Designing a nanobody against an EF-Tu-like domain

The target was a translation elongation factor EF-Tu-like domain-containing protein from Candidatus Curtissbacteria, possibly just one domain of it. Its site combined a patch of strands with neighboring loops, and offered aromatic, aliphatic and charged side chains.

Target sequence: MITNQKVGTVTHYYDKIQVAVVKLTKGDLKIGDKVEFLDKSGSPFTQTVSSMQIEHANIDIAKSGDEFGLKTEKPVKTNSPITKVA

Starting nanobody: EVQLQASGGGFVQPGGSLRLSCAASGYLSRFYEVGWFRQAPGKEREFVSAIRVRGGAKTYYADSVKGRFTISRDNSKNTVYLQMNSLRAEDTATYYCAPLIPYVAGFGEEYFDYWGQGTQVTVSS

Predicted structure:
Amino acid sequence: MITNQKVGTVTHYYDKIQVAVVKLTKGDLKIGDKVEFLDKSGSPFTQTVSSMQIEHANIDIAKSGDEFGLKTEKPVKTNSPITKVA
Amino acid sequence: EVQLQASGGGFVQPGGSLRLSCAASGYLSRFYEVGWFRQAPGKEREFVSAIRVRGGAKTYYADSVKGRFTISRDNSKNTVYLQMNSLRAEDTATYYCAPLIPYVAGFGEEYFDYWGQGTQVTVSS
């Protein structure tokens, strides 16, 4: 049995700039980590965390409790989980 | 569709003051931040000031206006204010307010499709 453990939720998505607003509820995320999202159709895809922002500044680490912007490689479904891979 | 409307501009002598208002068509707290921008004829639109409108009231100012301009909010009136003191000729511009996205670097406004009408501020002797 395989279960995806979410580390947060995509609370909003800005399509024009491909930025997911993520509320992290478990652990941390760092530039270079791999994450799994659901695309607009609900299909999973994996990407590397390449760009995150909070309060108009780039950040290297997001921590549990943070709400931050994360650049995505393709559109992500709003109110969907984000899962840390590996 | 939430909209913001700037008002309160006018004609003023150098050294004078004006207070601009940015009124939301709904609850101000639906936004994360609201910012003021200005554009003089023949120049690019530039950032002036911003304020968080959800949670604590963190503020930001462009260097050119620090110490002269004060941004504030009144969420009960769904309005953000820009108090402009010690006005100078270079402050002459059309002033716009817009919602900001704190989840991108800098204070870029290219992420918005609509700026609304601005309010003209003219500082001249």

None of these binders was made or assayed, and every structure and outcome was computed. Numbering runs sequentially along each chain, without an antibody scheme. Target residues are always labeled as such, and all others belong to the binder.

The strands contributed target T11, H12, Y14, V19, V21, Q53, E67, F68 and G69, and the loops target K16, I17, I54, E55, H56 and N58. The nanobody approached mainly through its third binding loop, CDR3. Each design was built on and compared with the best so far, called the reference, which was initially the starting nanobody.

The first design was P102L+F107Y, both in CDR3. P102 had made backbone-to-backbone hydrogen bonds with target E55 and H56, and both it and F107 had rested against that histidine. Predicted affinity declined sharply, and no reliable bound structure emerged. Proline restricts the backbone, so its removal may have loosened the bonded segment, though the added hydroxyl at 107 could also have contributed.

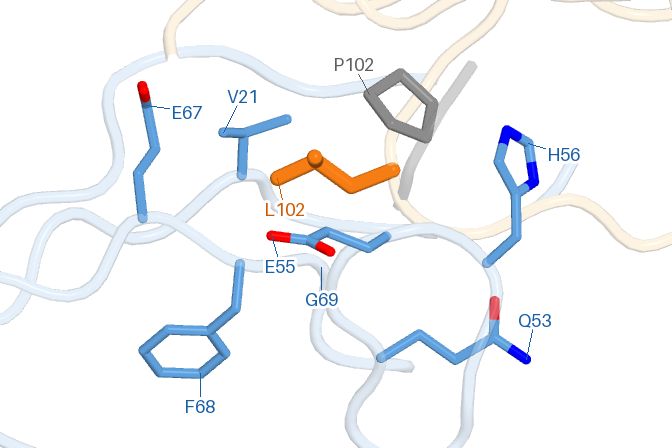
P102L is shown near target E55 and H56, with the old side chain gray, the new one orange and target residues blue. Dashes in these pictures mark polar contacts in a single prediction; the description keeps to bonds found in a majority of the models.

Next came E33N+Y103M. E33, in CDR1, had touched and hydrogen-bonded to target H56. Y103, in CDR3, had lain against target V21, E67, F68 and G69, with a hydrogen bond to that glutamate. The mutant was expected to bind less avidly than the reference, and its placement was uncertain. Flexible methionine may have been a poor substitute for a flat ring, while the shorter, neutral asparagine may have held the histidine less well.

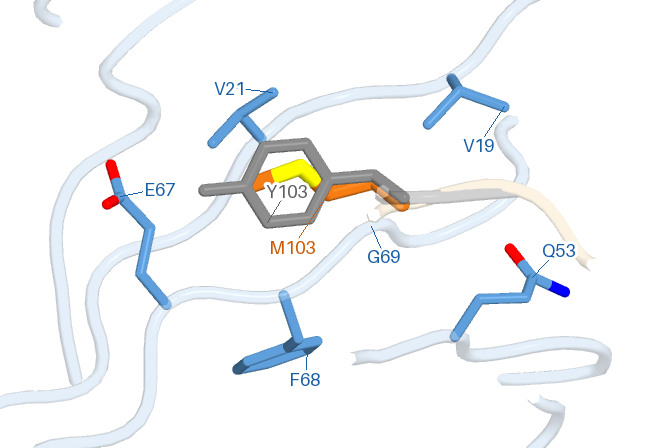
Y103M is shown with target V21, E67, F68 and G69.

L100N+Y103E replaced the same tyrosine on the strand patch, along with a CDR3 leucine that had no lasting target contact. This design was flagged as probably far looser than the reference, with no dependable pose. Glutamate would plausibly be unwelcome beside a greasy valine and the like charge of target E67.

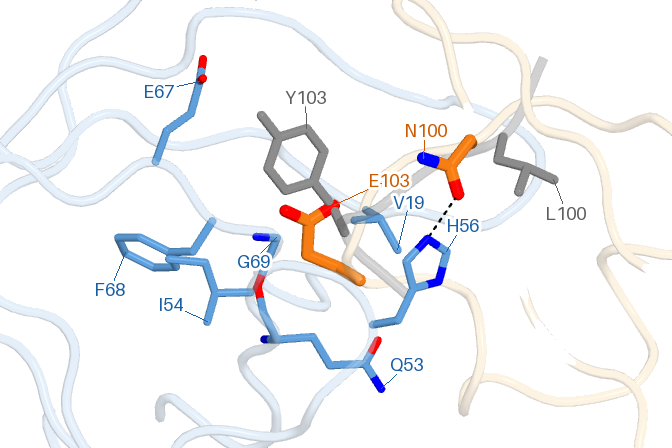
Y103E and L100N are shown with target H56, E67, F68 and G69.

E33L+A57V+I101P touched all three binding loops. E33 had bonded to target H56, A57 in CDR2 had made no steady contact, and I101 had leaned on target Y14. On this prediction, binding would be much weaker, and the contacts could not be trusted. Leucine cannot supply the side-chain hydrogen bond, and a second consecutive proline might have distorted CDR3.

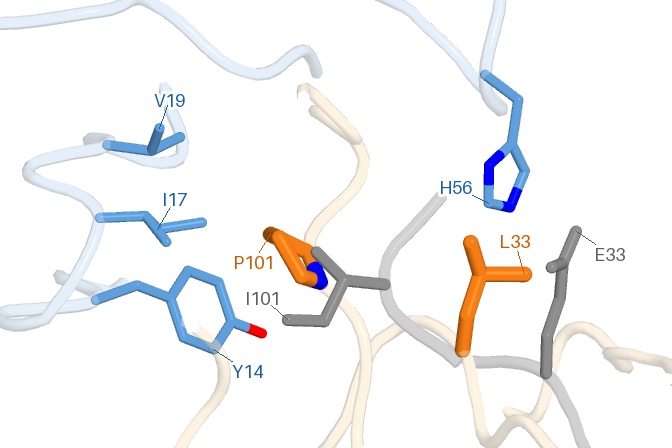
I101P and E33L are shown near target Y14, I17 and H56.

In L100N+G106S+F107V, L100 had made no steady contact, G106 had hydrogen-bonded to target H56 through its backbone, and F107 had covered that histidine. Computed affinity fell steeply, and no convincing complex was found. Glycine permits backbone angles that other residues resist, so serine may have reshaped the loop, but the three effects could not be separated.

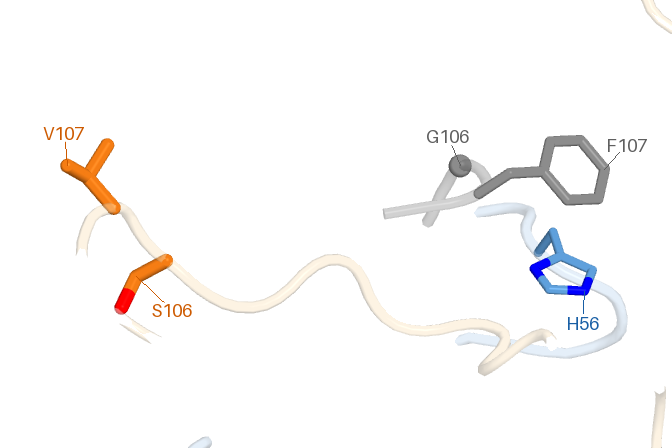
G106S and F107V are shown by target H56, with the variant laid onto the earlier design's pose.

P102L+F107H again replaced the proline bonded to target E55 and H56 and the phenylalanine beside the latter. The mutant was predicted to bind far less avidly and had no well-defined pose. The shared P102L was a natural suspect, although both designs carrying it also made the ring at 107 more polar.

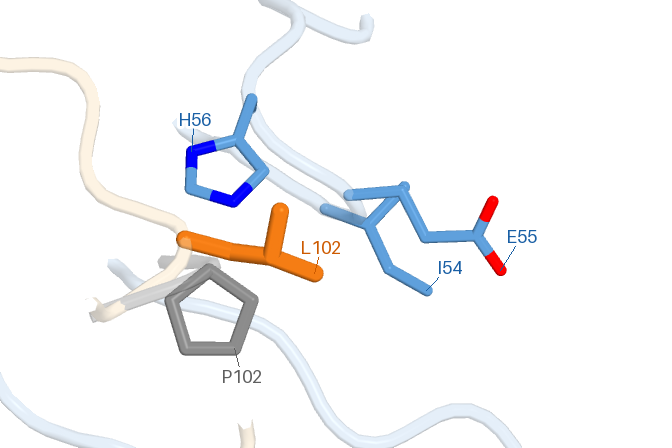
P102L is shown by target I54, E55 and H56, with the variant laid onto the earlier design's pose.

P102V+Y103H altered that backbone-bonded proline together with the tyrosine on the strand patch. It was flagged as probably much looser, again without a trustworthy placement. Valine lacks proline's ring constraint, and histidine's smaller, more polar ring may have suited target V21 poorly.

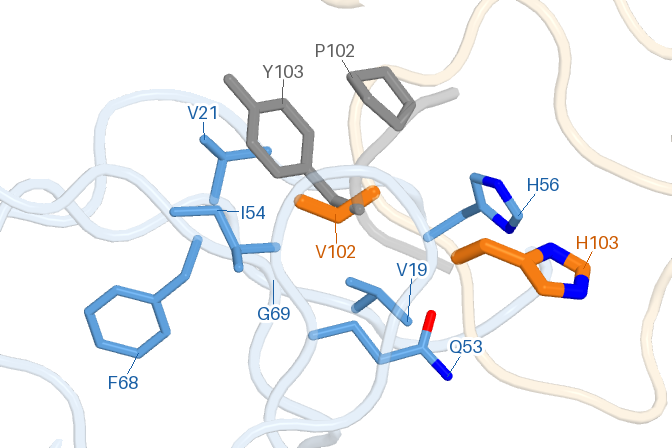
Y103H and P102V are shown with target V21, H56, F68 and G69.

Y103I+G106K+Y111F changed the tyrosine on the strands, the glycine bonded to target H56, and a CDR3 tyrosine resting on target I17. The prediction made binding much weaker and left the pose unresolved. Branched isoleucine might not lie flat over target G69, and lysine might have strained the loop at 106. Little could be learned about the conservative replacement at 111.

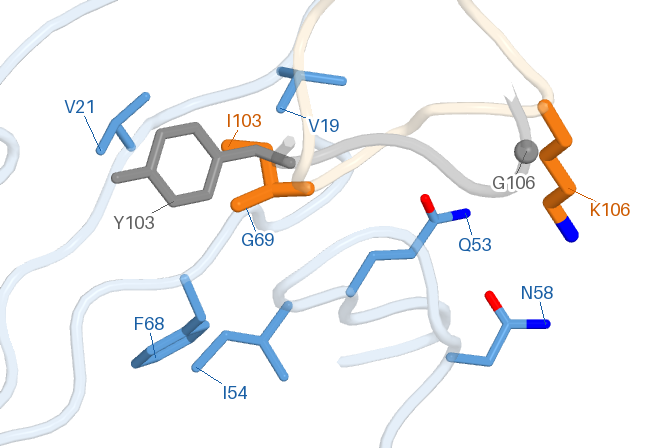
Y103I and G106K are shown with target V21, N58, F68 and G69.

In I101T+Y103F, the old isoleucine had packed against target Y14, and the old tyrosine had covered the strand patch and bonded to target E67. Predicted affinity improved, and this design became the reference. T101 kept the packing and added a hydrogen bond to target Y14, while F103 touched the same four residues without the hydroxyl's bond. Elsewhere Y32 settled against target H12, and R52 lost a salt bridge with target E55. Threonine probably suited a tyrosine partner by offering both a methyl and a hydroxyl, and the ring at 103 seemed to matter more than its hydroxyl. Neither replacement could be credited alone.

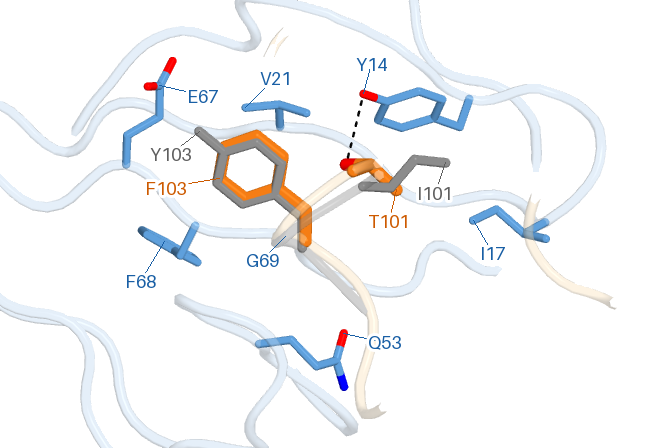
Y103F and I101T are shown with target Y14, V21, E67, F68 and G69.

F103P+V104L+F107Y replaced the ring on the strands, a valine that grazed target I17, Q53, H56 and A57, and the ring against target H56. The mutant was expected to bind far less avidly than the new reference, and no credible pose was obtained. Proline at 103 would remove the broad flat surface and constrain the backbone, either of which could have dislodged the loop.

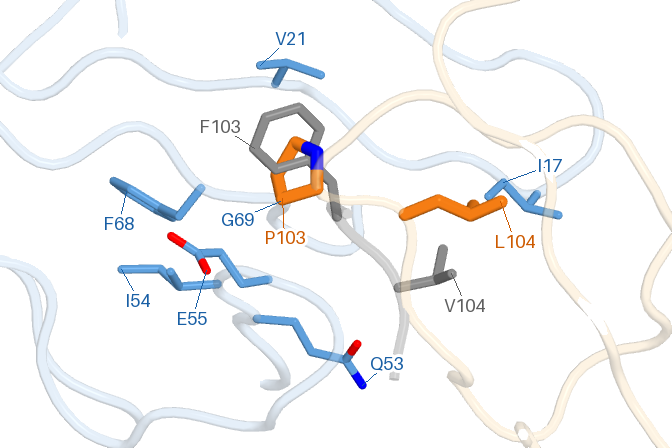
F103P and V104L are shown with target I17, V21, Q53, F68 and G69.

Y32L+F103W exchanged the CDR1 tyrosine on target H12 and the phenylalanine on the strand patch. It was flagged as probably far looser. L32 only brushed target Y14, whereas W103 kept all four neighbors and also reached that tyrosine. R52 regained its salt bridge, and framework Y60 hydrogen-bonded to target E55. These extra contacts did not explain the decline. Tryptophan may have been too large, or the ring at 32 may have been missed.

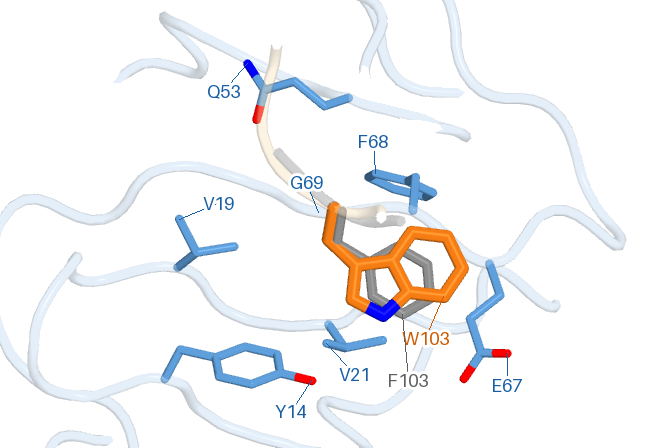
F103W is shown with target Y14, V21, E67, F68 and G69.

E33D+T101N+G106I changed two residues bonded to target H56 and the threonine on target Y14. On this prediction, binding would weaken greatly. D33 kept its hydrogen bond but lost its packing, N101 preserved both kinds of contact, and I106 no longer held the target. CDR1 contacts also shifted: R30 paired with target E67 and F31 met target H12 and Y14, while Y32 left target H12. A loosened grip on target H56 was a likely cause.

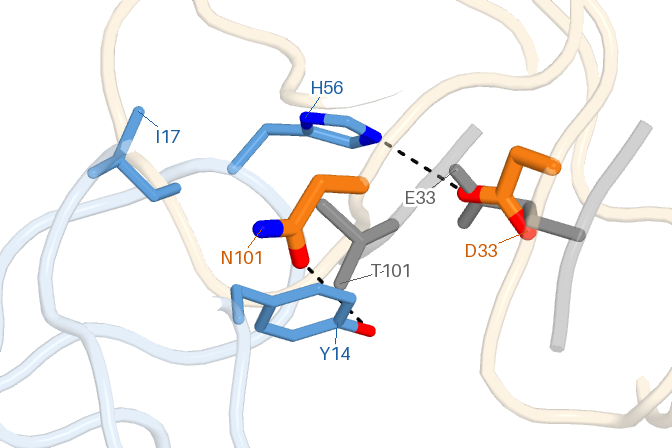
T101N and E33D are shown with target Y14, I17 and H56.

T101D+P102A+F107L replaced the threonine bonded to target Y14, the proline bonded to target E55 and H56, and the phenylalanine on that histidine. Modelled affinity dropped heavily, with no reliable pose to inspect. Partly burying an aspartate and freeing the backbone at 102 were both plausible costs.

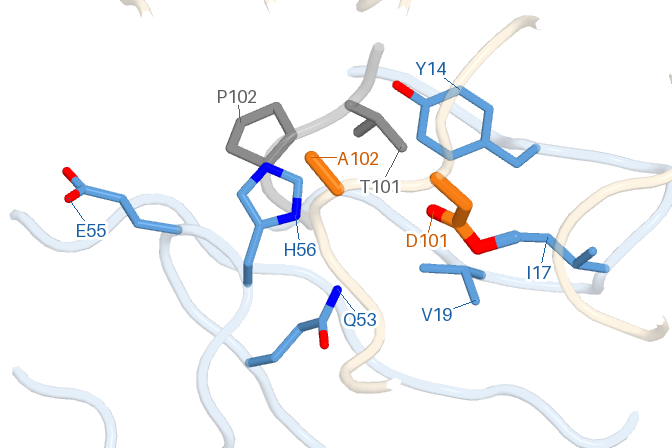
P102A and T101D are shown with target Y14, I17, E55 and H56.

R52A+G56R+Y111I combined two CDR2 positions, neither in steady contact in the reference, with the tyrosine on target I17. The mutant was predicted to bind more avidly and became the reference. A52 and R56 made no steady contact either, and I111 stayed against target I17. The backbones of V104 and E110 gained hydrogen bonds to target H56 and K16, respectively, while G106 lost its bond to the histidine's backbone but kept another to that residue. An aliphatic partner for target I17 may have let CDR3 settle better, although indirect effects from CDR2 remained possible.

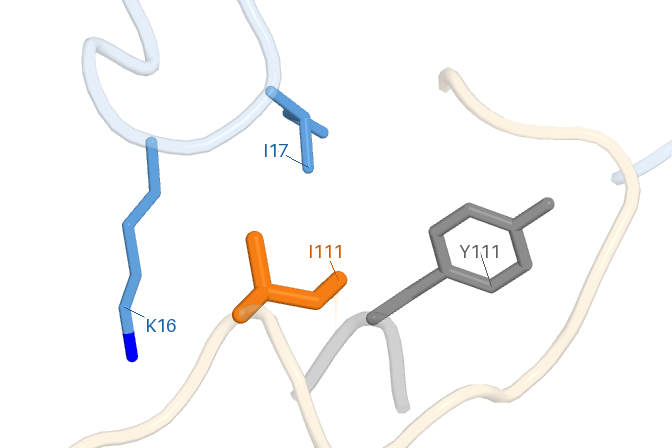
Y111I is shown with target K16 and I17.

G106S+F107S changed the glycine bonded to target H56 and the phenylalanine packed against it. The design was flagged as probably looser than the reference. S106 retained the backbone hydrogen bond, but S107 scarcely reached the histidine. The lost nonpolar cover seemed the simplest explanation, though a cost from replacing glycine could not be excluded.

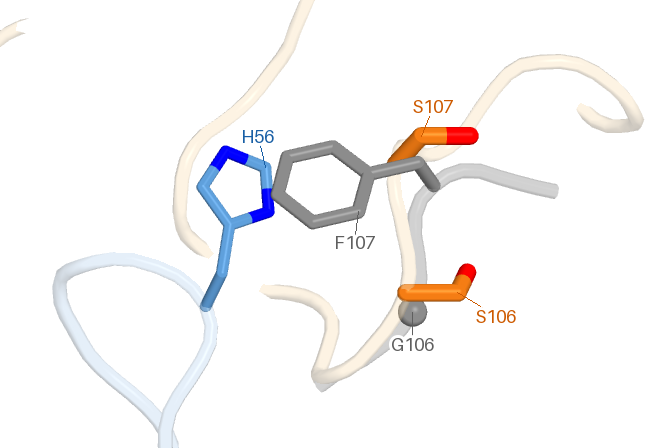
G106S and F107S are shown with target H56.

In P102S+I111T, the old proline had bonded to the backbone of target E55 and H56, and the old isoleucine had rested on target I17. The prediction made binding much weaker. Yet S102 kept those bonds and packed on both residues, and T111 touched target Y14 as well as I17. Only the bond from E110 to target K16 disappeared. The contacts hardly accounted for so large a decline, which may have reflected a floppier loop or a more polar residue at 111.

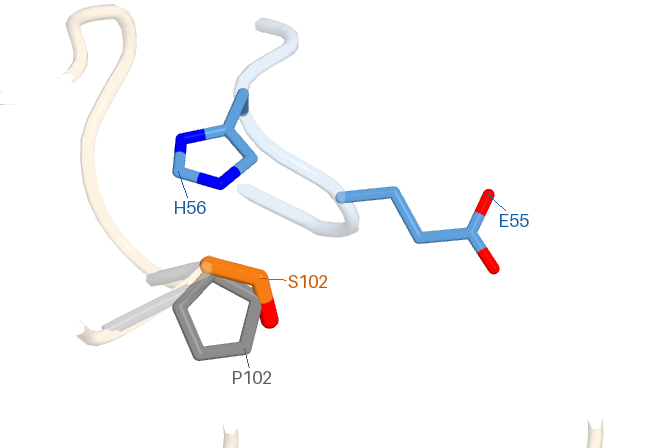
P102S is shown with target E55 and H56.

Y32F+F107I replaced a tyrosine that now only skimmed target T11, H12, Y14, V21 and E67, and the phenylalanine on target H56. Predicted affinity held about steady, and the reference was kept. F32 packed on target H12 and I107 on target H56, while E110 lost its bond to target K16. This suggested that a bulky aliphatic residue could stand in for the ring at 107, at least alongside F32, and that the E110 bond was not decisive.

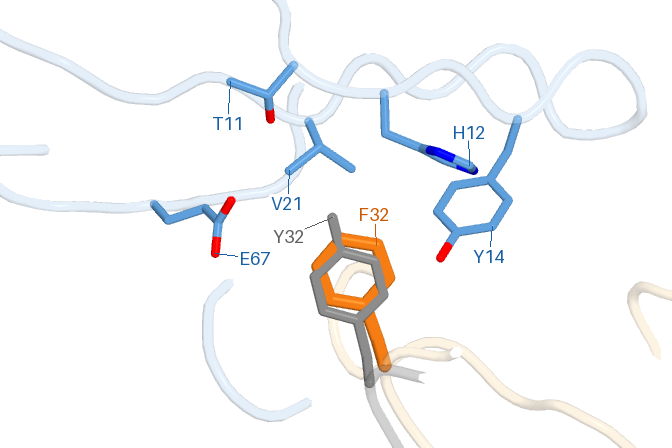
Y32F is shown with target T11, H12, Y14, V21 and E67.

The best design overall carried R52A+G56R+I101T+Y103F+Y111I. It was predicted to bind far better than the starting nanobody, with moderate confidence in the modelled interface.

Final sequence: EVQLQASGGGFVQPGGSLRLSCAASGYLSRFYEVGWFRQAPGKEREFVSAIAVRGRAKTYYADSVKGRFTISRDNSKNTVYLQMNSLRAEDTATYYCAPLTPFVAGFGEEIFDYWGQGTQVTVSS

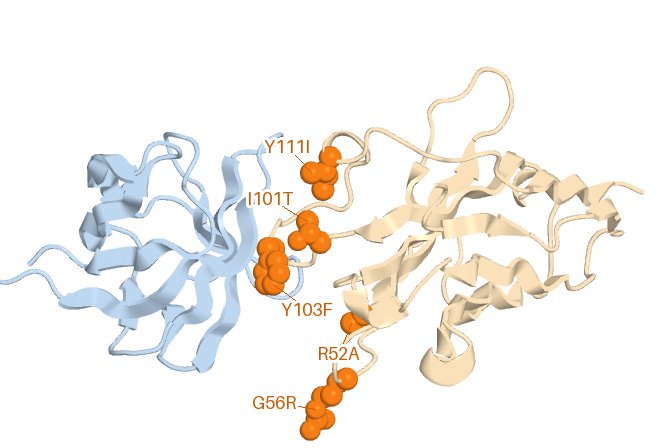
The whole final complex is shown with the target pale blue, the binder pale orange and side chains that differ from the start as orange spheres.

The predictions favored a binder that surrounded target H56, using the E33 side chain and the backbone at 101, 102, 104 and 106 for hydrogen bonds, and Y60 and a bulky nonpolar residue at 107 for packing. They favored phenylalanine at 103 over target V21, E67, F68 and G69, threonine at 101 against target Y14, and isoleucine at 111 against target I17. At the edges, D113 supplied a salt bridge to target K16, and K58 rested on target E55.

Because replacements always came in groups, the cautions were inferences. The predictions argued against giving up proline at 102, glycine at 106 or glutamate at 33, against a small polar residue at 107, and against nonaromatic, polar or oversized substitutes for the benzene ring at 103. They favored preserving the shape of CDR3 and matching its side chains to their neighbors over simply adding contacts.